The binder covers a face of the target made largely of strands. At its center an exposed strand, with a valine and a cysteine in the middle, runs beside a strand of the binder. Lysines, tyrosines, a tryptophan and a histidine surround it, so the patch offers both greasy surface and positive charge. The target is a DUF427 domain-containing protein from bacteria, and the binder is a 90-residue minibinder. Poses and outcomes alike are computed predictions; no assay stands behind them.

Target sequence: MKAIFNGSLLAESDDIVYVDGNPYFPREAMQIQYFRDSRHTSVCGWKGKARYWDLIVDDQIITNVAWSYETPKPDAEAIRYRFAFYSGKGVDVS
Starting binder sequence: GIPINFEVRAEEPTVEDVAEAIERFFKERGLPVDFLVIPLSDDEFAALIRVAGRAYVVILRKDGKIARVVEVREPASEEEVRREHRRMQQ

Backbone model:
Amino acid sequence: MKAIFNGSLLAESDDIVYVDGNPYFPREAMQIQYFRDSRHTSVCGWKGKARYWDLIVDDQIITNVAWSYETPKPDAEAIRYRFAFYSGKGVDVS
Amino acid sequence: GIPINFEVRAEEPTVEDVAEAIERFFKERGLPVDFLVIPLSDDEFAALIRVAGRAYVVILRKDGKIARVVEVREPASEEEVRREHRRMQQ
């Protein structure tokens, strides 16, 4: 599976975990040079607290394009440190 | 439907404070709940709440007061909550 923004490969892996219909990439698969930590967070009742990441490509900043659970609740352990992508911000995941 | 009227008890609520209010409200009523709380802006939170086979988008002011509750057909990620919020503003 690949995550691509405007021809730039953001992540690629065959090691994908699906939760709630979202594919989660392993941390090692991420092209981290494209991402900046965001102050945005959310709380899912069973997954826990998510942190968010901005995308920086070609002098563009796309805010809150990806999220990760770094302290997941027990039922969400399988996605600890993995990344999922917001589908409405120009990232193609296929 | 369930009247969604939970109370957030913090003076300057965080997403965690809103999440706790939701958990408490439905636990007290014996209802399993699945939810996602996000900050929409400096002035608003949103919660997607799935309970009793139904889904709701709840808009809260930054003081934690509920401004709007809308039943939605397909409960979703933050992306779908933001789409619903944009639709409400048009």
């Amino acid at each position: 599976m690949k995550a691509i923004f405007n021809g730039s490969l953001l992540a690629e892996s065959d090691d994908i975990v699906y939760v709630d219909g979202n594919p989660y990439f392993p941390r090692e698969a991420m092209q981290i040079q494209y991402f900046r930590d965001s102050r945005h967070t959310s709380v899912c009742g069973w997954k826990g607290k998510a942190r968010y990441w901005d995308l920086i490509v070609d002098d563009q900043i796309i805010t809150n394009v990806a999220w990760s659970y770094e302290t997941p609740k027990p039922d969400a352990e399988a996605i600890r440190y993995r990344f999922a992508f917001y589908s409405g911000k120009g990232v193609d995941v296929s | 439907g369930i009247p969604i009227n939970f109370e957030v008890r913090a003076e300057e609520p965080t997403v965690e404070d809103v999440a706790e209010a939701i958990e408490r409200f439905f636990k007290e009523r014996g209802l399993p709940v699945d939810f996602l709380v996000i900050p929409l802006s400096d002035d608003e939170f949103a919660a997607l709440i799935r309970v009793a086979g139904r889904a709701y988008v709840v808009i809260l002011r930054k003081d934690g007061k509920i401004a709007r509750v809308v039943e939605v057909r397909e409960p979703a990620s933050e992306e779908e909550v933001r789409r619903e919020h944009r639709r409400m503003q048009q």

In the starting design, binder strand 2 lies along the target's central strand. The backbones of binder Phe35 and Val37 hydrogen-bond with those of target Gly45 and Val43. Binder helix 1 brings Val15 and Ala19 to target Val43, and Glu16 and Glu23 to target Lys49 and Lys73. Binder helix 2 sets Glu78 and Glu79 near target His40, Tyr52, Tyr86 and Ser87. This design is the first reference.

Trial 1 is Pro39Tyr/Glu78Val. The pair is predicted to leave the hold of the binder on the target far looser than in the reference, which stays in place. In the reference, binder Pro39, on strand 2, sits against target His40, while binder Glu78, on helix 2, hydrogen-bonds to target His40 and Tyr52 and touches Tyr86. The variant has no reliable predicted pose, so its new contacts cannot be read. Valine cannot make the side-chain hydrogen bonds of glutamate, which may be part of the cost, but the pair does not separate the two positions.

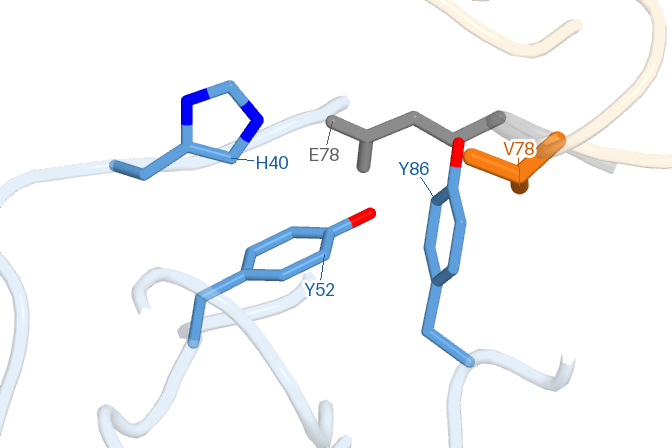
Binder Glu78Val, laid onto the pose of the reference, near target His40, Tyr52 and Tyr86, with the old side chain gray, the new one orange and the target's residues blue. These views use one predicted model apiece and draw its polar contacts as dashes; the text follows the consensus of the predictions, so the two can differ.

Trial 2 is Leu36Glu/Glu79Arg. Together these appear, by prediction, to impair binding to the target severely, and the reference is kept. Binder Leu36, on strand 2, rests against target Cys44. Binder Glu79, on helix 2, lies against target Tyr86 and Ser87 and hydrogen-bonds to Ser87. Again no dependable pose is available for the variant. A charged glutamate is probably a poor substitute for leucine against the cysteine, though the change at 79 could matter as much.

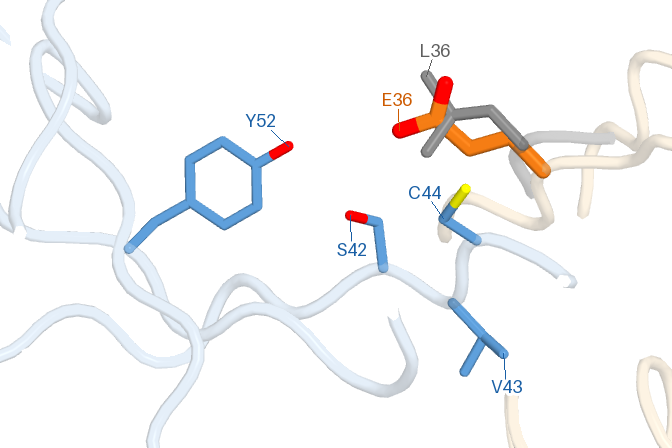
Binder Leu36Glu near target Ser42, Val43, Cys44 and Tyr52.

Trial 3 is Glu16Trp/Val37Leu. With this pair, the binder is predicted to grip the target worse, and the reference stands. Binder Glu16, on helix 1, forms a salt bridge with target Lys49 and rests against it. Binder Val37, in the middle of strand 2, pairs backbone to backbone with target Val43. The variant's pose is too uncertain to show what replaces these contacts. Tryptophan has no negative charge to offer the lysine, a likely loss, but the larger leucine at 37 may share the blame.

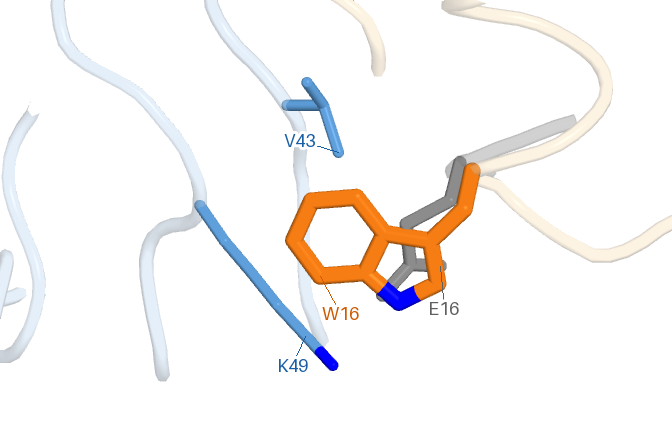
Binder Glu16Trp, laid onto the pose of the reference, near target Val43 and Lys49.

Trial 4 is Glu78Lys, a single replacement. It is predicted to leave the hold of the binder on the target about as it was, and it is not carried forward. On binder helix 2, Glu78 hydrogen-bonds to target His40 and Tyr52 and touches Tyr86. Lys78 keeps a hydrogen bond to Tyr52, gives up the one to His40, and rests against target Trp67 instead of Tyr86. The new contacts probably offset the lost ones, so this position seems to accept either charge.

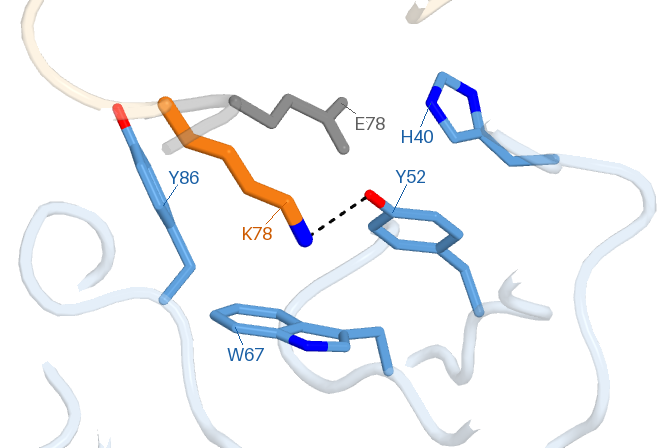
Binder Glu78Lys near target His40, Tyr52, Trp67 and Tyr86.

Trial 5 is Glu23Asp/Arg82Lys. The pair appears to have next to no effect on predicted binding to the target, and the reference is unchanged. Binder Glu23, on helix 1, makes a salt bridge with target Lys73; Asp23 makes no steady contact. Aspartate keeps the charge but is shorter, which probably explains the lost bridge. On helix 2, binder Arg82 only grazes target His40, and Lys82 only grazes Tyr86. As a pair, these small shifts cost little.

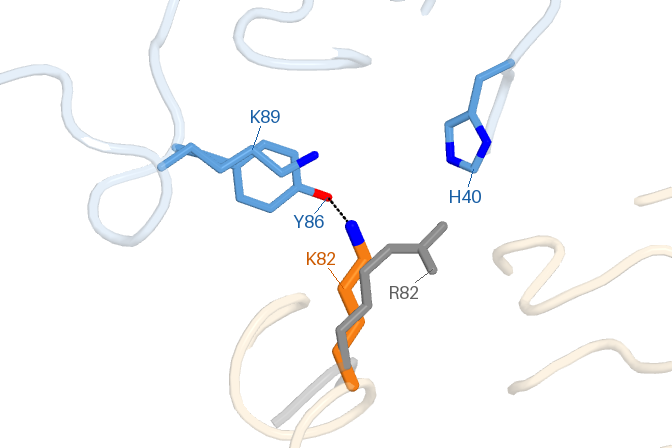
Binder Arg82Lys near target His40, Tyr86 and Lys89.

Trial 6 is Arg82Asn. With this replacement, the binder is predicted to grip the target about the same, and the reference remains. Binder Arg82, on helix 2, has only a marginal contact with target His40, and the shorter Asn82 has no steady contact at all. There is little to lose here, which probably accounts for the flat result.

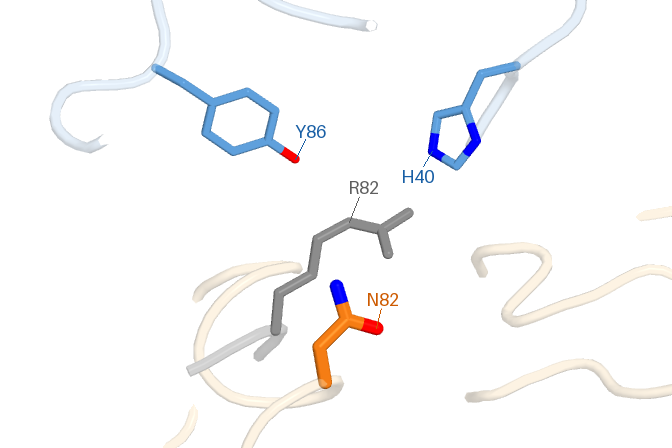
Binder Arg82Asn near target His40 and Tyr86.

Trial 7 is Pro39Phe. It is predicted to leave the hold of the binder on the target far looser, and the reference is retained. Binder Pro39, on strand 2, sits against target His40; with phenylalanine there, no trustworthy pose emerges. This replacement stands alone, so the loss belongs to position 39. The ring is much bulkier than proline and may not fit, which would also suit the poor showing of Pro39Tyr in trial 1.

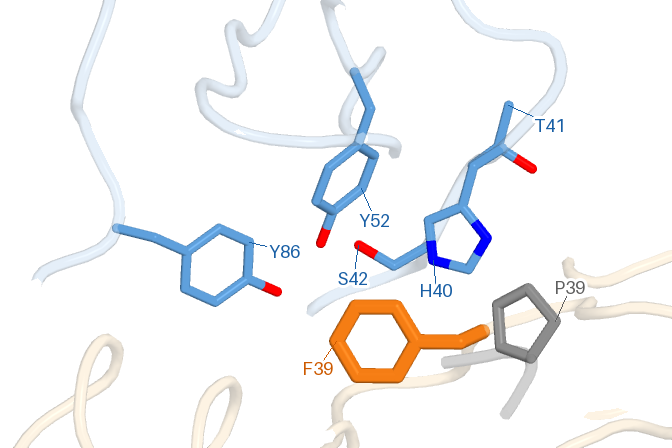
Binder Pro39Phe near target His40, Thr41, Ser42, Tyr52 and Tyr86.

Trial 8 is Phe35Ile/Glu79Tyr. The two together appear, in the prediction, to impair binding to the target badly, and the reference holds. Binder Phe35, on strand 2, covers target Gly45 and pairs with its backbone. Binder Glu79, on helix 2, touches target Tyr86 and Ser87 and hydrogen-bonds to Ser87. The variant's contacts cannot be read with any assurance. Isoleucine lacks the flat aromatic ring that lies over the glycine, a plausible loss, but tyrosine at 79 also removes a charged partner, and the trial cannot divide the effect.

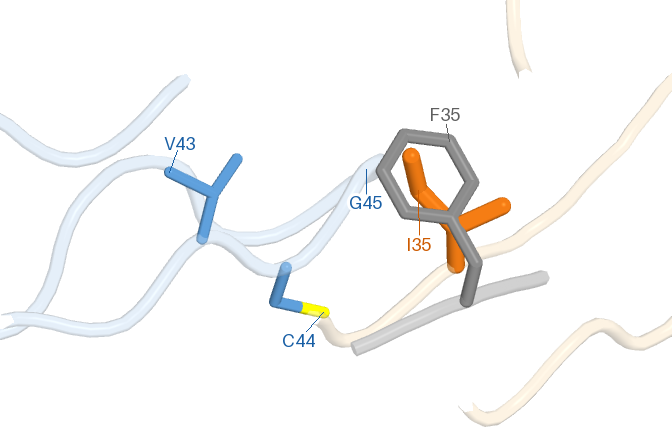
Binder Phe35Ile near target Val43, Cys44 and Gly45.

Trial 9 is Val37Ile. With this single replacement, the binder is predicted to grip the target worse, and the reference does not change. Binder Val37, on strand 2, pairs with target Val43 through its backbone. Isoleucine adds only one carbon, yet the pose is no longer dependable. A likely reading is that space around this side chain is tight, which also agrees with the result for Val37Leu in trial 3.

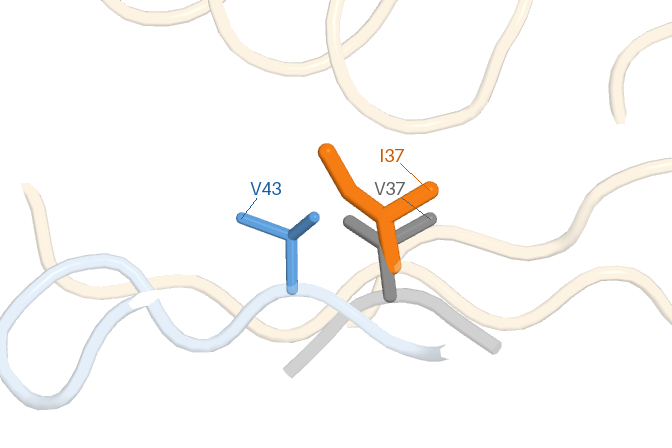
Binder Val37Ile near target Val43.

Trial 10 is Ile38Thr. It is predicted to leave the hold of the binder on the target tighter, and the design with Thr38 becomes the reference. Binder Ile38, on strand 2, has only a faint contact with target Thr41 and Ser42. Thr38 hydrogen-bonds to target His40. The replacement stands alone, so the gain is its own, and it probably comes from putting a polar side chain where the neighbors are polar too.

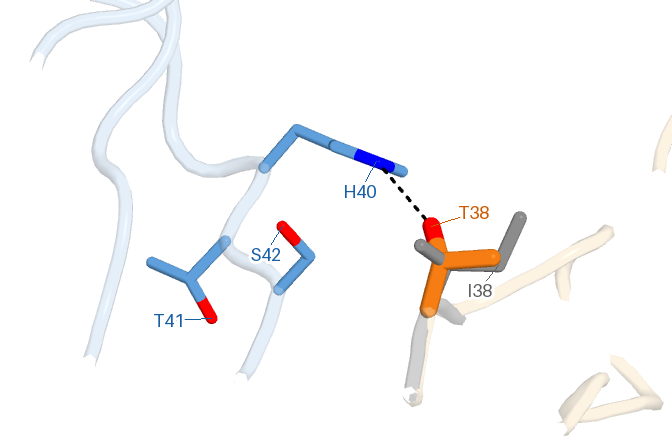
Binder Ile38Thr near target His40, Thr41 and Ser42.

Trial 11 is Phe35Tyr/Val37Ala. The pair appears to improve predicted binding to the target, and both replacements pass into the reference. On strand 2, binder Tyr35 keeps the backbone pairing with target Gly45 and now reaches Val43 and Cys44 as well. Binder Ala37 keeps its backbone pairing with target Val43. Elsewhere, binder Glu79 loses a hydrogen bond to the backbone of target Gly88. The broader contact of the ring may help, and so may the smaller side chain at 37; the trial does not say which counts.

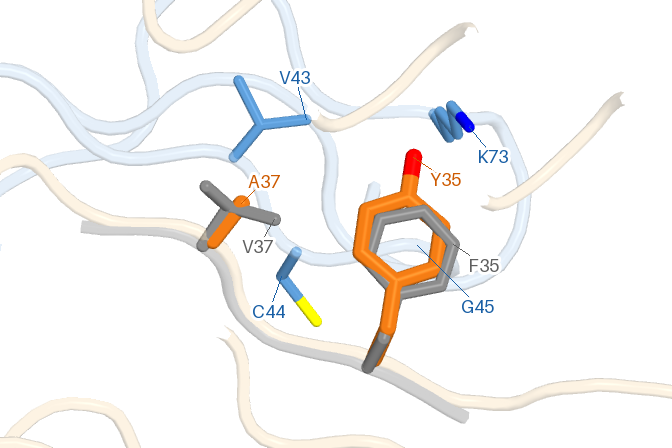
Binder Phe35Tyr and Val37Ala near target Val43, Cys44, Gly45 and Lys73.

Trial 12 is Glu23Arg/Ala37Ile/Arg82Glu. With these three, the binder is predicted to grip the target far worse, and the reference is kept. Binder Arg23 loses the salt bridge to target Lys73. Ile37 keeps its backbone pairing with target Val43. Glu82 still rests against target Tyr86 but gives up the hydrogen bond that Arg82 makes to His40 in this reference. The salt bridge of binder Glu16 with target Lys49 goes too, as do the contacts of binder Ala19 and Tyr35 with Val43. Binder Glu78 gains a salt bridge with target Lys47 and a contact with Tyr69, and Thr38 gains one with Ser42. Arginine facing Lys73 probably adds repulsion, but no single replacement can be held responsible.

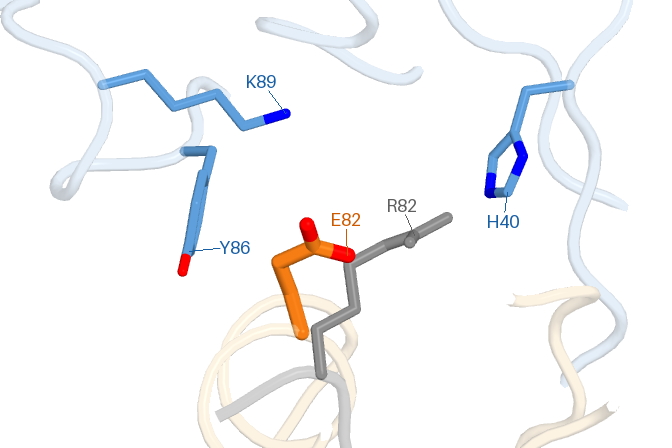
Binder Arg82Glu near target His40, Tyr86 and Lys89.

Trial 13 is Leu36Lys/His85Tyr. The pair is predicted to leave the hold of the binder on the target far looser, and the reference stays. Binder Leu36, on strand 2, rests against target Cys44, while His85, on helix 2, has no steady contact. No firm pose is available for the variant, so the contacts do not explain the result. Lysine is charged where leucine is greasy, a possible cost, but His85Tyr may be just as responsible.

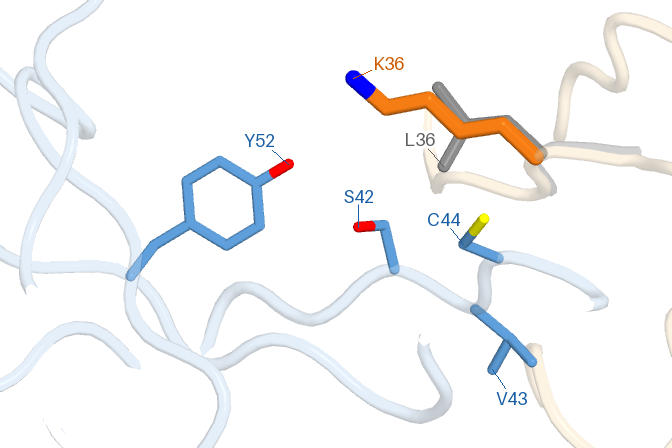
Binder Leu36Lys, laid onto the pose of the reference, near target Ser42, Val43, Cys44 and Tyr52.

Trial 14 is Pro13Ile/Pro75Leu. Together they appear to improve predicted binding to the target, and both join the reference. Both positions lie in binder loops, and neither touches the target before or after. Elsewhere, binder Val15 gains a contact with target Thr41, and the backbone of binder Arg86 gains a hydrogen bond to target Tyr86. How the loop changes lead to this is not visible in the contacts; an indirect effect through the binder's own shape is possible.

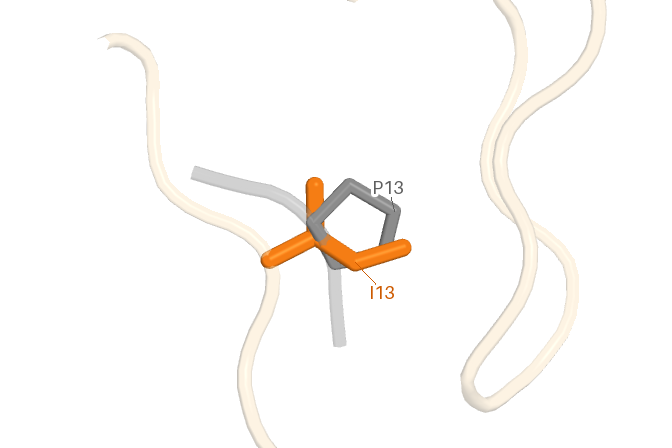
Binder Pro13Ile, with no target residue close enough to be drawn.

Trial 15 is Tyr35Asn/Ala37Trp. With this pair, the binder is predicted to grip the target far worse, and the reference remains. Binder Tyr35 covers target Val43, Cys44 and Gly45 and pairs with the backbone of Gly45; Ala37 pairs with Val43. The variant's pose cannot be relied on. Asparagine has no ring to cover that surface, and tryptophan is far larger than alanine. Either could plausibly be costly, and the trial does not separate them.

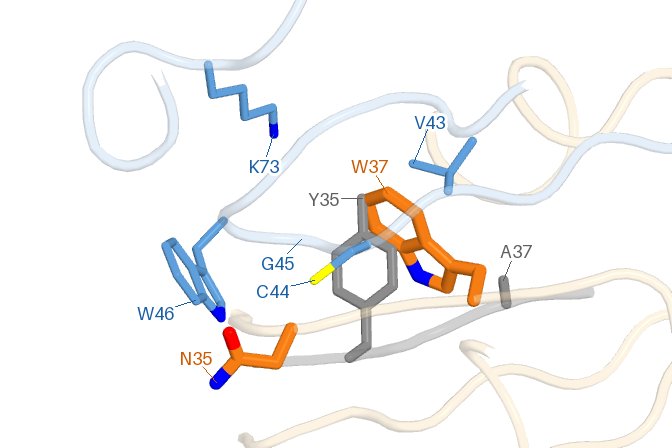
Binder Tyr35Asn and Ala37Trp near target Val43, Cys44, Gly45, Trp46 and Lys73.

Trial 16 is Pro3Asn/Leu36Lys. The pair is predicted to leave the hold of the binder on the target tighter, and both replacements enter the reference. Binder Lys36 still rests against target Cys44 and adds a salt bridge with target Asp20, although it also sits near the like-charged Lys47. Binder residue 3, in a loop, makes no steady contact before or after. Binder Val15 gains target Ser42, while Tyr35 loses Cys44. At the binder's tail, the backbone of Met88 now bonds to target Tyr86 in place of that of Arg86, and the backbone of Gln89 bonds to Asn22. The new salt bridge is a likely contributor. The same Leu36Lys sits in the far weaker pair of trial 13, so its effect seems to depend on its partner or on the rest of the design.

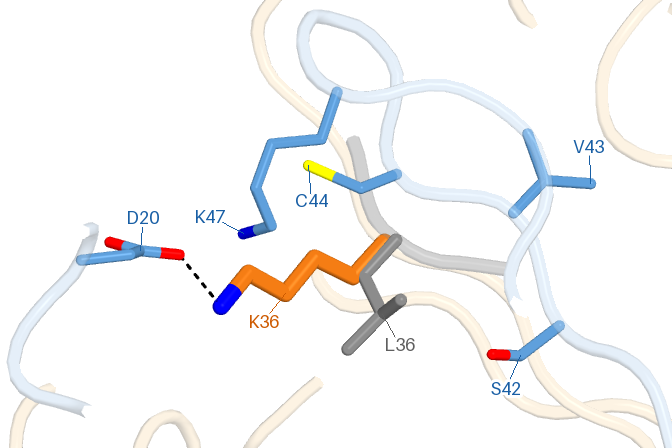
Binder Leu36Lys near target Asp20, Ser42, Val43, Cys44 and Lys47.

Trial 17 is Glu16Val/Phe45Trp/Gln90Tyr. The three together appear to improve predicted binding to the target, and all become part of the reference. Binder Val16, on helix 1, still rests against target Lys49 but loses the salt bridge. Binder residue 45, on strand 3, touches nothing on the target before or after. In the tail, Tyr90 keeps its backbone hydrogen bonds to target Lys47 and Tyr69 and its contacts with Ser42 and Trp67. It adds Val43 and gives up the side-chain hydrogen bonds of Gln90 to Ser42 and Tyr52. Binder Gln89 gains a hydrogen bond to target Ser87, and the backbone of Arg87 replaces that of Met88 in bonding to Tyr86. An aromatic ring suits the tryptophan and valine surface, so Tyr90 probably helps, but its share is not isolated.

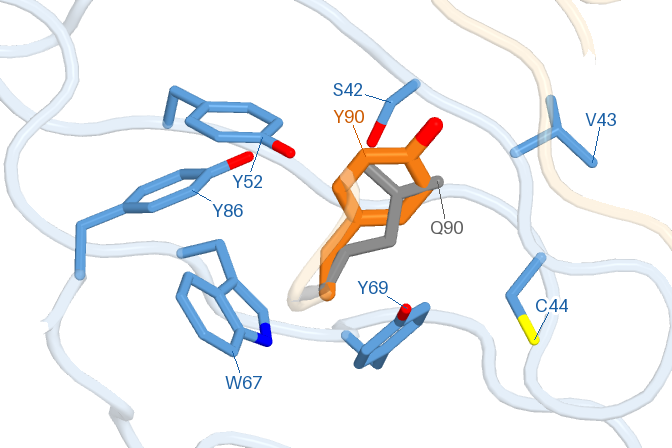
Binder Gln90Tyr near target Ser42, Val43, Cys44, Tyr52, Trp67, Tyr69 and Tyr86.

Trial 18 is Tyr35Phe/Arg86Lys. With this pair, the binder is predicted to grip the target about the same, and the reference is unchanged. Binder Phe35 keeps every contact of Tyr35: target Val43, Gly45 and the backbone pairing with Gly45. Residue 86, on helix 2, has only a slight contact with target Tyr86 either way. The ring at 35 probably matters more than its hydroxyl.

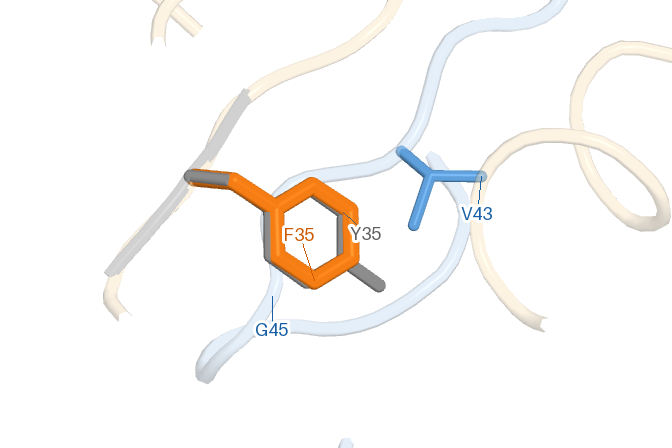
Binder Tyr35Phe near target Val43 and Gly45.

Trial 19 is Tyr35Trp/Pro39Leu/Tyr90Leu. The three are predicted to leave the hold of the binder on the target far looser, and the reference is retained. They alter the ring over target Val43 and Gly45, the proline against His40, and the tail ring against Ser42, Val43 and Trp67. No pose is firm enough to show what follows. Leucine at 90 loses an aromatic ring beside Trp67, a probable cost, but the three effects remain entangled.

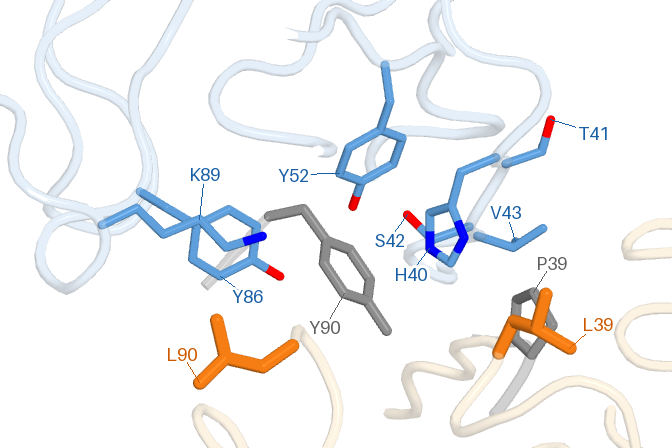
Binder Pro39Leu and Tyr90Leu, laid onto the pose of the reference, near target His40, Thr41, Ser42, Val43, Tyr52, Tyr86 and Lys89.

The best design overall is the one from trial 17, and its hold on the target is predicted to be far tighter than that of the starting design.

Final binder sequence: GININFEVRAEEITVVDVAEAIERFFKERGLPVDYKATPLSDDEWAALIRVAGRAYVVILRKDGKIARVVEVRELASEEEVRREHRRMQY

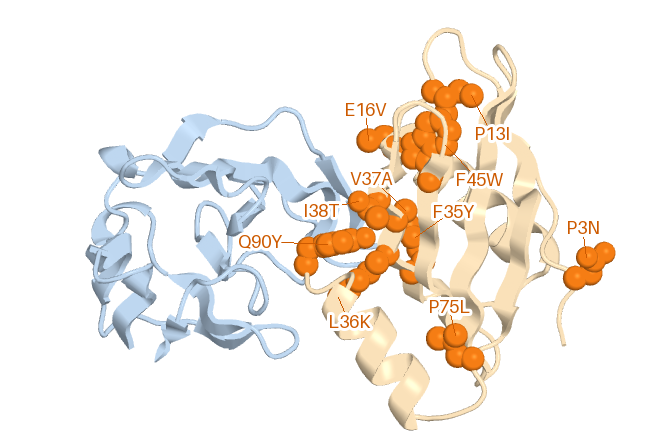
The whole final complex, with the target pale blue, the binder pale orange and the side chains that differ from the start shown as orange spheres.

What this target wants, as far as the predictions show, is a binder strand laid along its central strand, with side chains chosen position by position. At binder 35 they favor an aromatic ring over target Val43 and Gly45. Tyrosine and phenylalanine look equivalent in the later design, while isoleucine, asparagine and tryptophan appear only in groups that fare far worse. At 37 they favor a small side chain beside the backbone pairing with Val43: isoleucine alone is worse than valine, and alanine belongs to a pair that improves. At 38, threonine near His40 is favored on its own evidence. At 39, proline is best left alone, since phenylalanine by itself is far worse and tyrosine and leucine fall in groups that fare no better.

Position 36 is less settled. Lysine can reach target Asp20, but it appears in one far weaker pair and one stronger pair, and glutamate only in a far weaker one. At the tail, a tyrosine at 90 against Ser42, Val43 and Trp67 looks promising, though it is never tested alone.

On the helices, the predictions tolerate valine at 16 despite the lost salt bridge with Lys49, at least alongside its two partners. They are indifferent to lysine at 78, and to lysine (paired with Glu23Asp) or asparagine at 82. Replacing Glu79 with arginine or tyrosine occurs only in far weaker pairs, so caution is sensible there. The changes at 3, 13, 45 and 75 never touch the target, yet they arrive within improving groups, a reminder that residues away from the interface may also matter. Above all, the predictions advise against bulk at 37 and 39 and against giving up the ring at 35.